# A nanobody against a Rhizobium DUF982 protein

The starting design is a nanobody that lies against a helical face of its target, a DUF982 domain-containing protein from Rhizobium, using its framework as well as its CDR loops. All structures and binding effects described here are model predictions, and experiments might show something different.

Target sequence: MSALAWEAPVSVIVSSGKQKAVKGPAEAVGCLEREWPIADGVFLREAKKVCSAALEHECTASEARDAFEMASLEALLARR

Starting nanobody: EVQLVESGGGLVQPGGSLTLSCAASGFNISYSYFAWYRQAPGKKRELVAGILLSGSVRYMDSVKGRFTISRDNAKNSVYLQMNSLRAEDTAVYYCARGLGGYTQDGEFDHWGQGTLVTVSS

Here is the predicted structure of the unmutated complex.
């Protein structure tokens, strides 16, 4: 396994309406920057920072997963 | 029946503190995402704090160091301790439960009535 891959993917609905299983910080940055269902959010901004930091080994893959998961919950709240 | 009941809101001066409570019934809080979100008049809802399935807690930047989310499994309750309150924290605060798996999207599927927090001098 890649040292940056998450033990379990985070499943999200991206802006196209498709479900994706996001497996690590690199895929997460792609989703957050290009396919995110909301245009702005505090957890969206945090997840971009933390997932990018994980790719540079400035934090753990687990920290990046937590930040991404919060951003996905933020996006779900906005859909209500 | 699953229920979430918020309480603890009120009027407080800037710099003051409040503890919000979210009493859960009909399910075991140990197996759910929990979040506090808030909505001020004319503003979009914003996620303030959350407890992930791992037990990790996360906060929006503007409340870090001032707010603490926690849970007490014995009381089946989730709390938001709010310190150093500011006028911009004025909003109706809601707790929400999320059911999610790592292979499916979670949903916030239960909402309480909310509890009003007013921070004004």
């Amino acid at each position: 396994m890649s040292a940056l891959a998450w033990e379990a993917p985070v499943s999200v609905i991206v802006s196209s309406g498709k479900q994706k299983a996001v497996k690590g910080p690199a895929e997460a940055v792609g989703c957050l920057e290009r396919e995110w269902p909301i245009a702005d959010g505090v957890f969206l901004r945090e997840a971009k920072k933390v997932c990018s930091a994980a790719l540079e080994h400035e934090c753990t893959a687990s920290e990046a997963r937590d930040a991404f998961e919060m951003a996905s919950l933020e996006a779900l709240l906005a859909r209500r | 029946e699953v229920q979430l009941v918020e309480s603890g809101g009120g009027l407080v001066q800037p710099g003051g503190s409040l503890t919000l409570s979210c009493a859960a019934s009909g399910f075991n809080i140990s197996y759910s995402y929990f979040a506090w979100y808030r909505q001020a008049p004319g503003k979009k809802r914003e996620l303030v704090a959350g407890i992930l399935l791992s037990g990790s807690v996360r906060y929006m930047d503007s409340v870090k160091g001032r707010f603490t989310i926690s849970r007490d499994n014995a009381k089946n309750s989730v709390y938001l301790q709010m310190n150093s309150l500011r006028a911009e924290d004025t909003a109706v605060y809601y707790c929400a439960r999320g059911l999610g798996g790592y292979t499916q999207d979670g949903e916030f599927d239960h909402w309480g009535q909310g509890t009003l927090v007013t921070v004004s001098s």

Numbering runs sequentially along each chain and follows no antibody scheme. The nanobody's Tyr37, Arg45 and Trp111 gather around target Leu77, while its Leu47 covers target Phe43, Met70, Leu73 and Glu74. Beside this largely hydrophobic patch, CDR1 and CDR2 meet the target's acidic Asp66 and Glu69. CDR3 rests Phe108 on target Leu73.

Each step makes one substitution in the nanobody and is compared with the reference, meaning the best design so far.

## CDR1 and CDR2 against the target helix

The first step, Tyr33Phe in CDR1, leaves computed binding about where it was. Tyrosine lies against target Glu69 and Leu73 and hydrogen-bonds to the glutamate. Phenylalanine keeps the packing without that bond, and the nanobody's Arg45 gains a hydrogen bond to the backbone of target Arg80. The hydroxyl appears dispensable, but the starting design remains the reference.

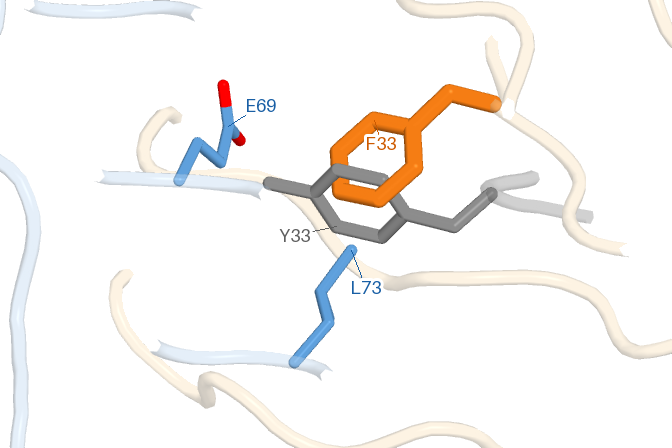
Tyr33Phe is shown with the old side chain in gray, the new one in orange, and target Glu69 and Leu73 in blue. Throughout, dashed lines are the polar contacts of just the one model drawn; the text follows the consensus of the predictions, so the two can differ.

Leu52Asn, in CDR2, is expected to hurt. Leucine sits across target Asp66, Glu69 and Met70, whereas the asparagine variant cannot be placed reliably. A short, polar amide is probably a poor replacement against methionine and the carbon stems of the acidic side chains.

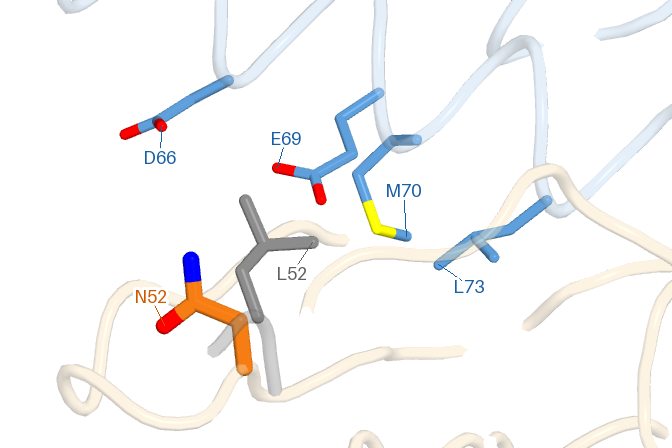
Leu52Asn is laid onto the earlier pose, beside target Asp66, Glu69, Met70 and Leu73.

With Leu52Phe, computed binding also goes down. Again no dependable pose emerges, so there are no new contacts to compare with leucine's. Hydrophobicity alone seems insufficient here, perhaps because a rigid ring fits the space badly.

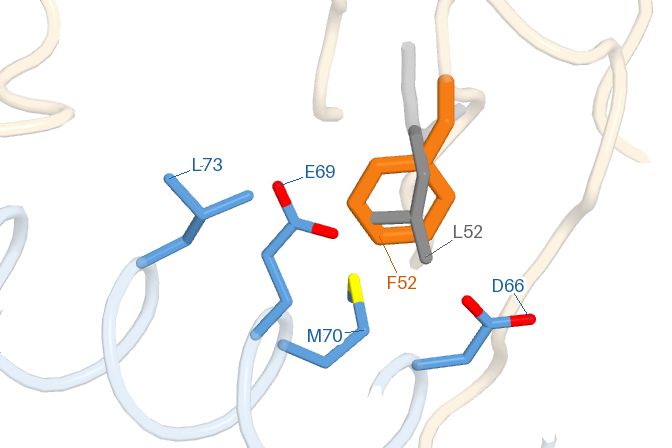
Leu52Phe is laid onto the earlier pose, beside target Asp66, Glu69, Met70 and Leu73.

Leu52Lys makes little difference to computed binding. The nanobody takes a different pose, however, in which lysine has no lasting contact with the target. The result therefore offers no evidence that lysine can fill leucine's place on the helix, and Leu52 stays.

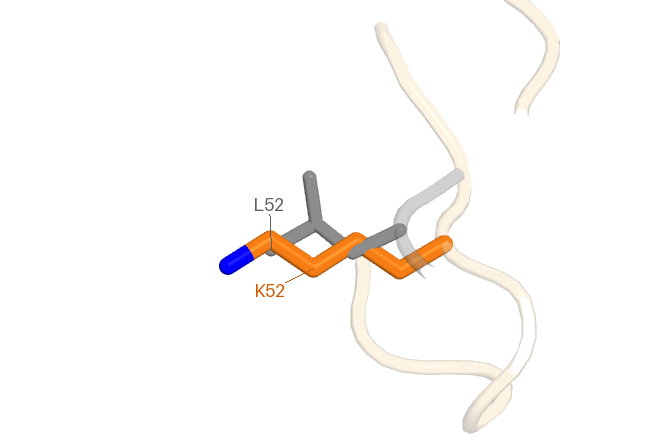
Leu52Lys is shown with the old binder laid onto the new pose and no target residue near enough to draw.

## CDR3 and the end of CDR2

Tyr102Glu, in CDR3, is expected neither to help nor to hurt. Tyrosine only grazes target Ser11, so there may be little to lose. The glutamate variant's placement is too uncertain to say what the new charge does, and it is not kept.

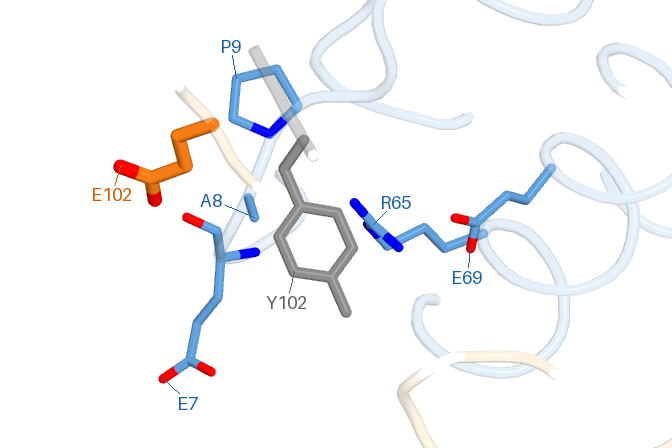
Tyr102Glu is shown with target Glu7, Ala8, Pro9, Arg65 and Glu69.

Computed binding goes down with Arg58Asn in CDR2. Arginine lies along target Asp66 and Met70, and the variant has no trustworthy pose. Asparagine plausibly lacks the reach to cover the methionine, and it also removes a positive charge near an acidic surface.

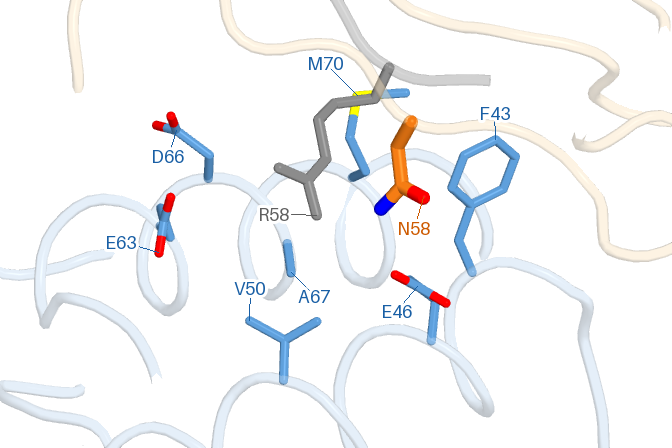
Arg58Asn is shown among target residues including Phe43, Glu63, Asp66 and Met70.

Back in CDR3, Tyr102Phe leaves computed binding essentially level. Where tyrosine brushes target Ser11, phenylalanine settles against target Ser11, Val12 and Leu76, and the nanobody's Arg45 again bonds to the backbone of target Arg80. The added contacts bring no clear predicted benefit, so the reference keeps Tyr102.

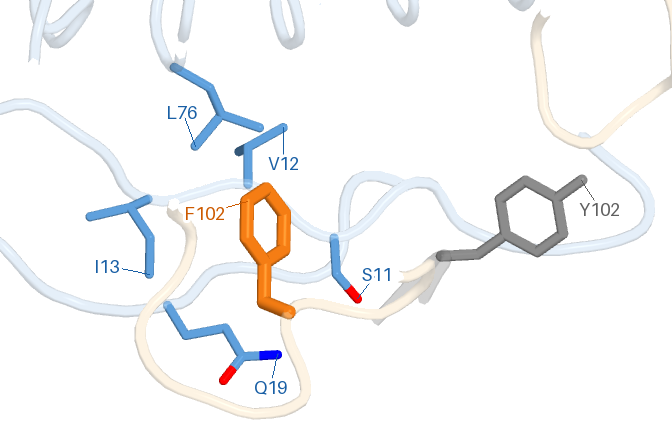
Tyr102Phe is shown near target Ser11, Val12, Ile13, Gln19 and Leu76, with the old binder laid onto the new pose.

The substitution Arg58Ser is expected to hurt. As with asparagine, the side chain that meets target Asp66 and Met70 is gone, and the pose is uncertain. These short polar replacements together suggest that arginine's length, its charge or both matter, and Arg58 is retained.

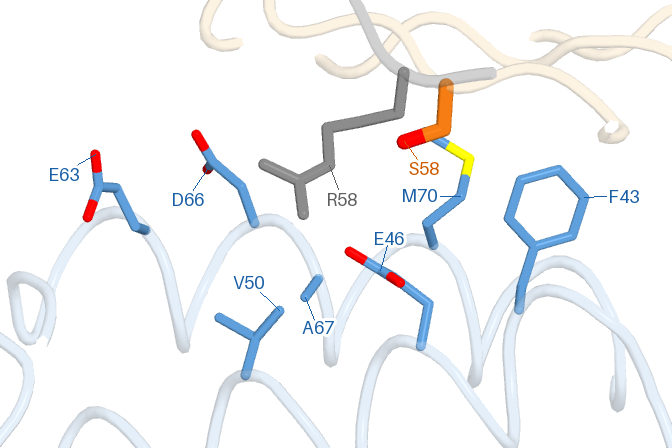
Arg58Ser is shown among target residues including Phe43, Glu63, Asp66 and Met70.

## Around target Glu69 and Asp66

With Tyr33Arg, computed binding goes up sharply. Tyrosine's ring lay on target Glu69 and Leu73. Arginine still lies along Glu69, but now forms a salt bridge with it and hydrogen-bonds to target Ser72 and to the backbone of target Ser11 and Glu69. The whole pose shifts as well: the nanobody's Ala35 meets target Leu73, its Leu53 backbone bonds to target Glu69, and its Leu99 reaches target Ser11.

A flexible, positive side chain suits a site rich in oxygen atoms, but the gain could equally come from the repositioning once the ring is gone. This variant becomes the reference.

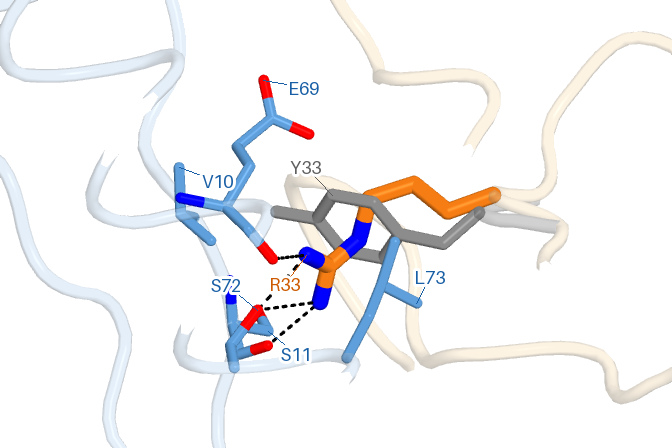
Tyr33Arg is shown near target Val10, Ser11, Glu69, Ser72 and Leu73, with the old binder laid onto the new pose.

Ser56Gly, in CDR2, has no appreciable effect on computed binding. Serine hydrogen-bonds to target Asp66, while glycine makes no persistent contact. That bond seems to be worth little, perhaps because water can satisfy the aspartate equally well. Ser56 stays.

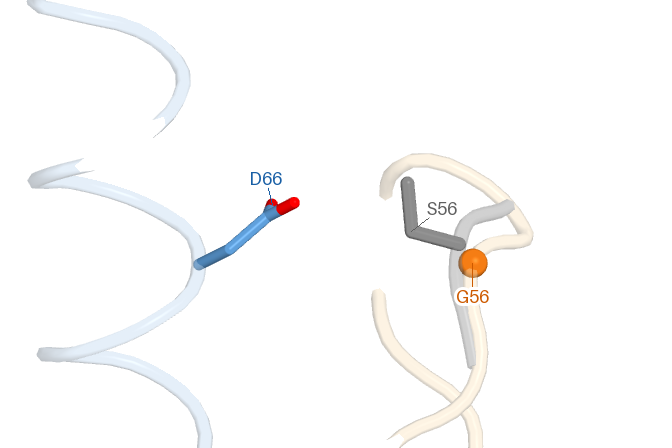
Ser56Gly is shown beside target Asp66.

## CDR3 and the target strands

Arg97Lys, at the base of CDR3, is expected to help. Both side chains only skim target Leu76, and the visible changes are at the nanobody's Arg33. It gains packing against target Leu73 while giving up its salt bridge to target Glu69 and its hydrogen bond to that residue's backbone. The contacts do not readily explain the improvement, though they suggest that the salt bridge is not essential. Lys97 joins Arg33 in the reference.

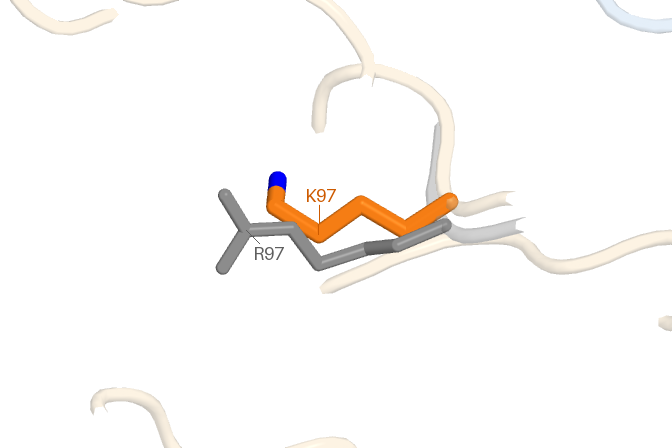
Arg97Lys is shown with no target residue near enough to draw.

Leu99Asp sends computed binding down. In the reference, leucine spreads over target Ser11, Val12, Ile13 and Gln19, all in strands, whereas aspartate hardly reaches Ser11. The nanobody's Gly100 loses its main-chain hydrogen bond with that serine, and its Tyr37 leaves target Leu76. Its Arg33 trades packing against target Glu69 for the salt bridge. The likely problem is a short, charged side chain on a partly hydrophobic surface, and Leu99 is kept.

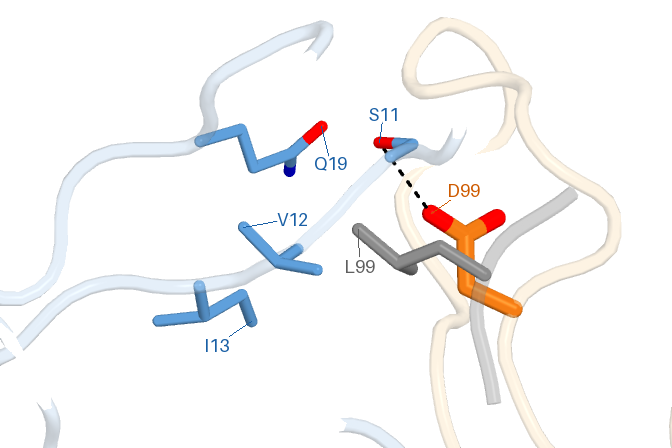
Leu99Asp is shown with target Ser11, Val12, Ile13 and Gln19.

## The loops across helix and strand

Computed binding goes up with Leu53Thr in CDR2. Leucine touches target Glu69 and hydrogen-bonds to it through its own backbone. Threonine preserves both interactions and adds side-chain hydrogen bonds to target Arg65 and Glu69. Its hydroxyl can both donate and accept, which probably suits these oppositely charged neighbours.

The gain comes even though the nanobody's Leu47 loses contact with target Leu73 and its Gly100 loses the main-chain bond with target Ser11. Thr53 is carried forward with Arg33 and Lys97.

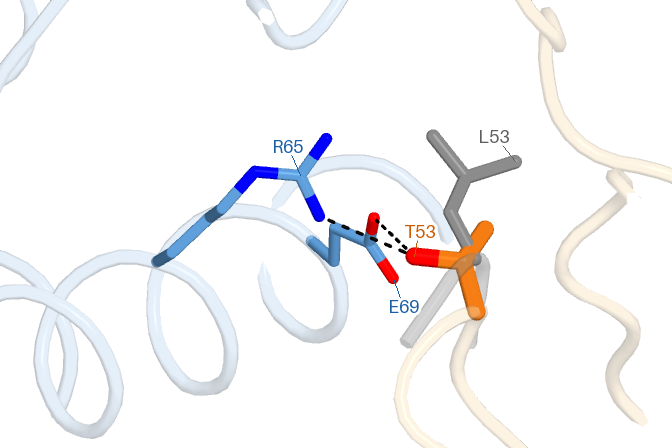
Leu53Thr is shown with target Arg65 and Glu69.

Arg33Ala, in CDR1, leaves computed binding about the same. Alanine still touches target Glu69 and Leu73 but cannot make arginine's hydrogen bonds to target Ser72 and the Ser11 backbone. Meanwhile, the backbone of the nanobody's Gly100 gains a bond to target Ser11.

This suggests that the large gain from Tyr33Arg owes more to removing the ring than to arginine's own bonds. The inference is tentative, since positions 53 and 97 have changed in between. The reference keeps Arg33.

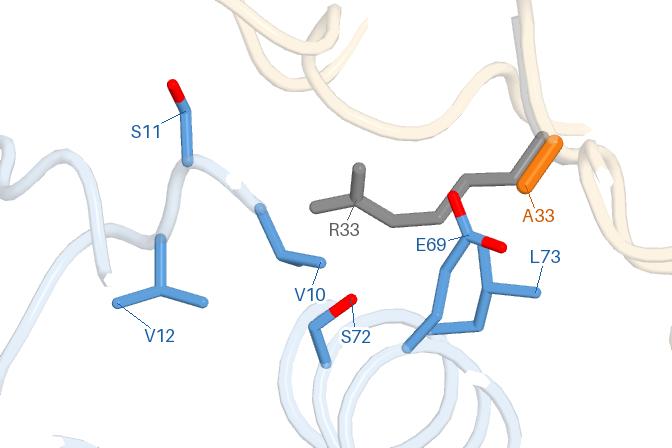
Arg33Ala is shown with target Val10, Ser11, Val12, Glu69, Ser72 and Leu73.

Arg33Leu is likewise expected to be neutral. Leucine holds the contacts with target Glu69 and Leu73 without arginine's hydrogen bonds. The nanobody's Gly100 regains its main-chain bond with target Ser11, while its Thr53 loses the bond to target Arg65. Quite different non-aromatic side chains thus serve about equally here, and the reference is unchanged.

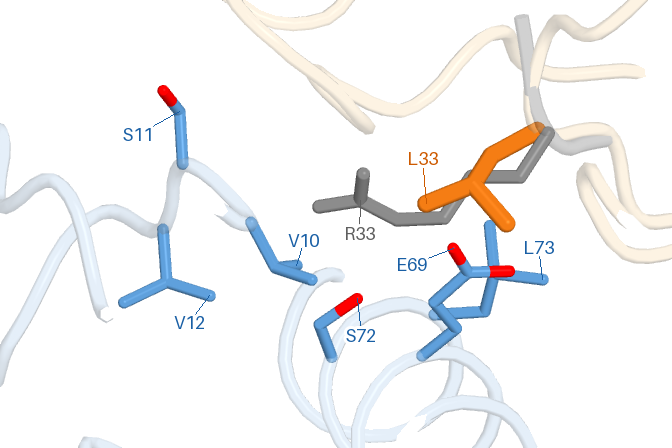
Arg33Leu is shown with target Val10, Ser11, Val12, Glu69, Ser72 and Leu73.

With Thr103Ser in CDR3, computed binding holds steady. Neither residue engages the target consistently, so removing a methyl group presumably alters little at the interface. Thr103 stays.

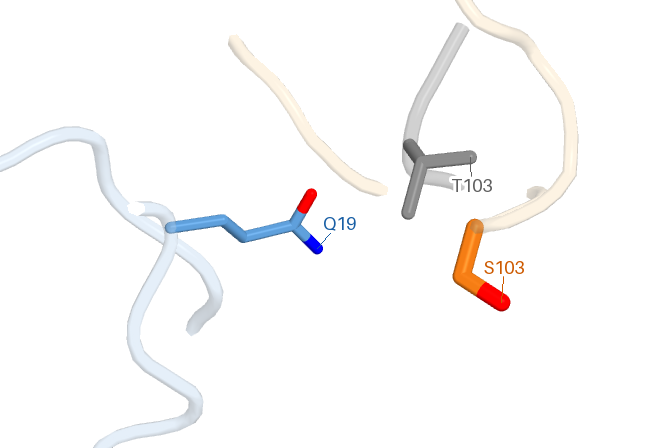
Thr103Ser is shown with target Gln19.

## The interface as a whole

The best design of the series carries Tyr33Arg, Leu53Thr and Arg97Lys. Its predicted binding is far better than that of the starting design, and its interface is modelled with confidence.

Final nanobody: EVQLVESGGGLVQPGGSLTLSCAASGFNISYSRFAWYRQAPGKKRELVAGILTSGSVRYMDSVKGRFTISRDNAKNSVYLQMNSLRAEDTAVYYCAKGLGGYTQDGEFDHWGQGTLVTVSS

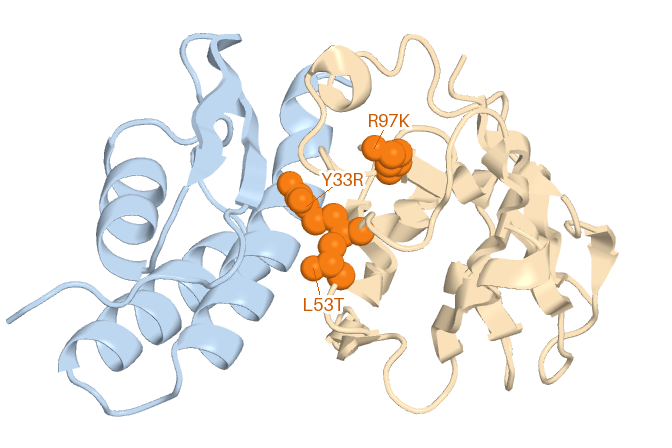
The whole final complex is shown with the target in pale blue, the binder in pale orange, and the side chains that differ from the start as orange spheres.

The predictions favor a binder that covers the target's hydrophobic helical face and reaches onto the neighbouring strands. The nanobody's Ala35, Tyr37, Arg45, Leu47 and Trp111 together cover target Phe43, Met70, Leu73, Leu76 and Leu77, although no step tests these positions. Among those tested, the modelled interface relies on leucine at 52 against the helix, a long arginine at 58 over target Phe43 and Met70, and a hydrophobic leucine at 99 on the strands.

Near target Glu69, the predictions favor a small hydroxyl-bearing threonine at nanobody position 53 and a non-aromatic residue at 33, where arginine, alanine and leucine perform similarly. They prefer lysine to arginine at 97, for reasons the contacts leave open, and are indifferent to the substitutions tried at 56, 102 and 103. For predicted binding, the things to avoid are tyrosine or phenylalanine at 33, asparagine or phenylalanine at 52, short polar side chains at 58, and aspartate at 99.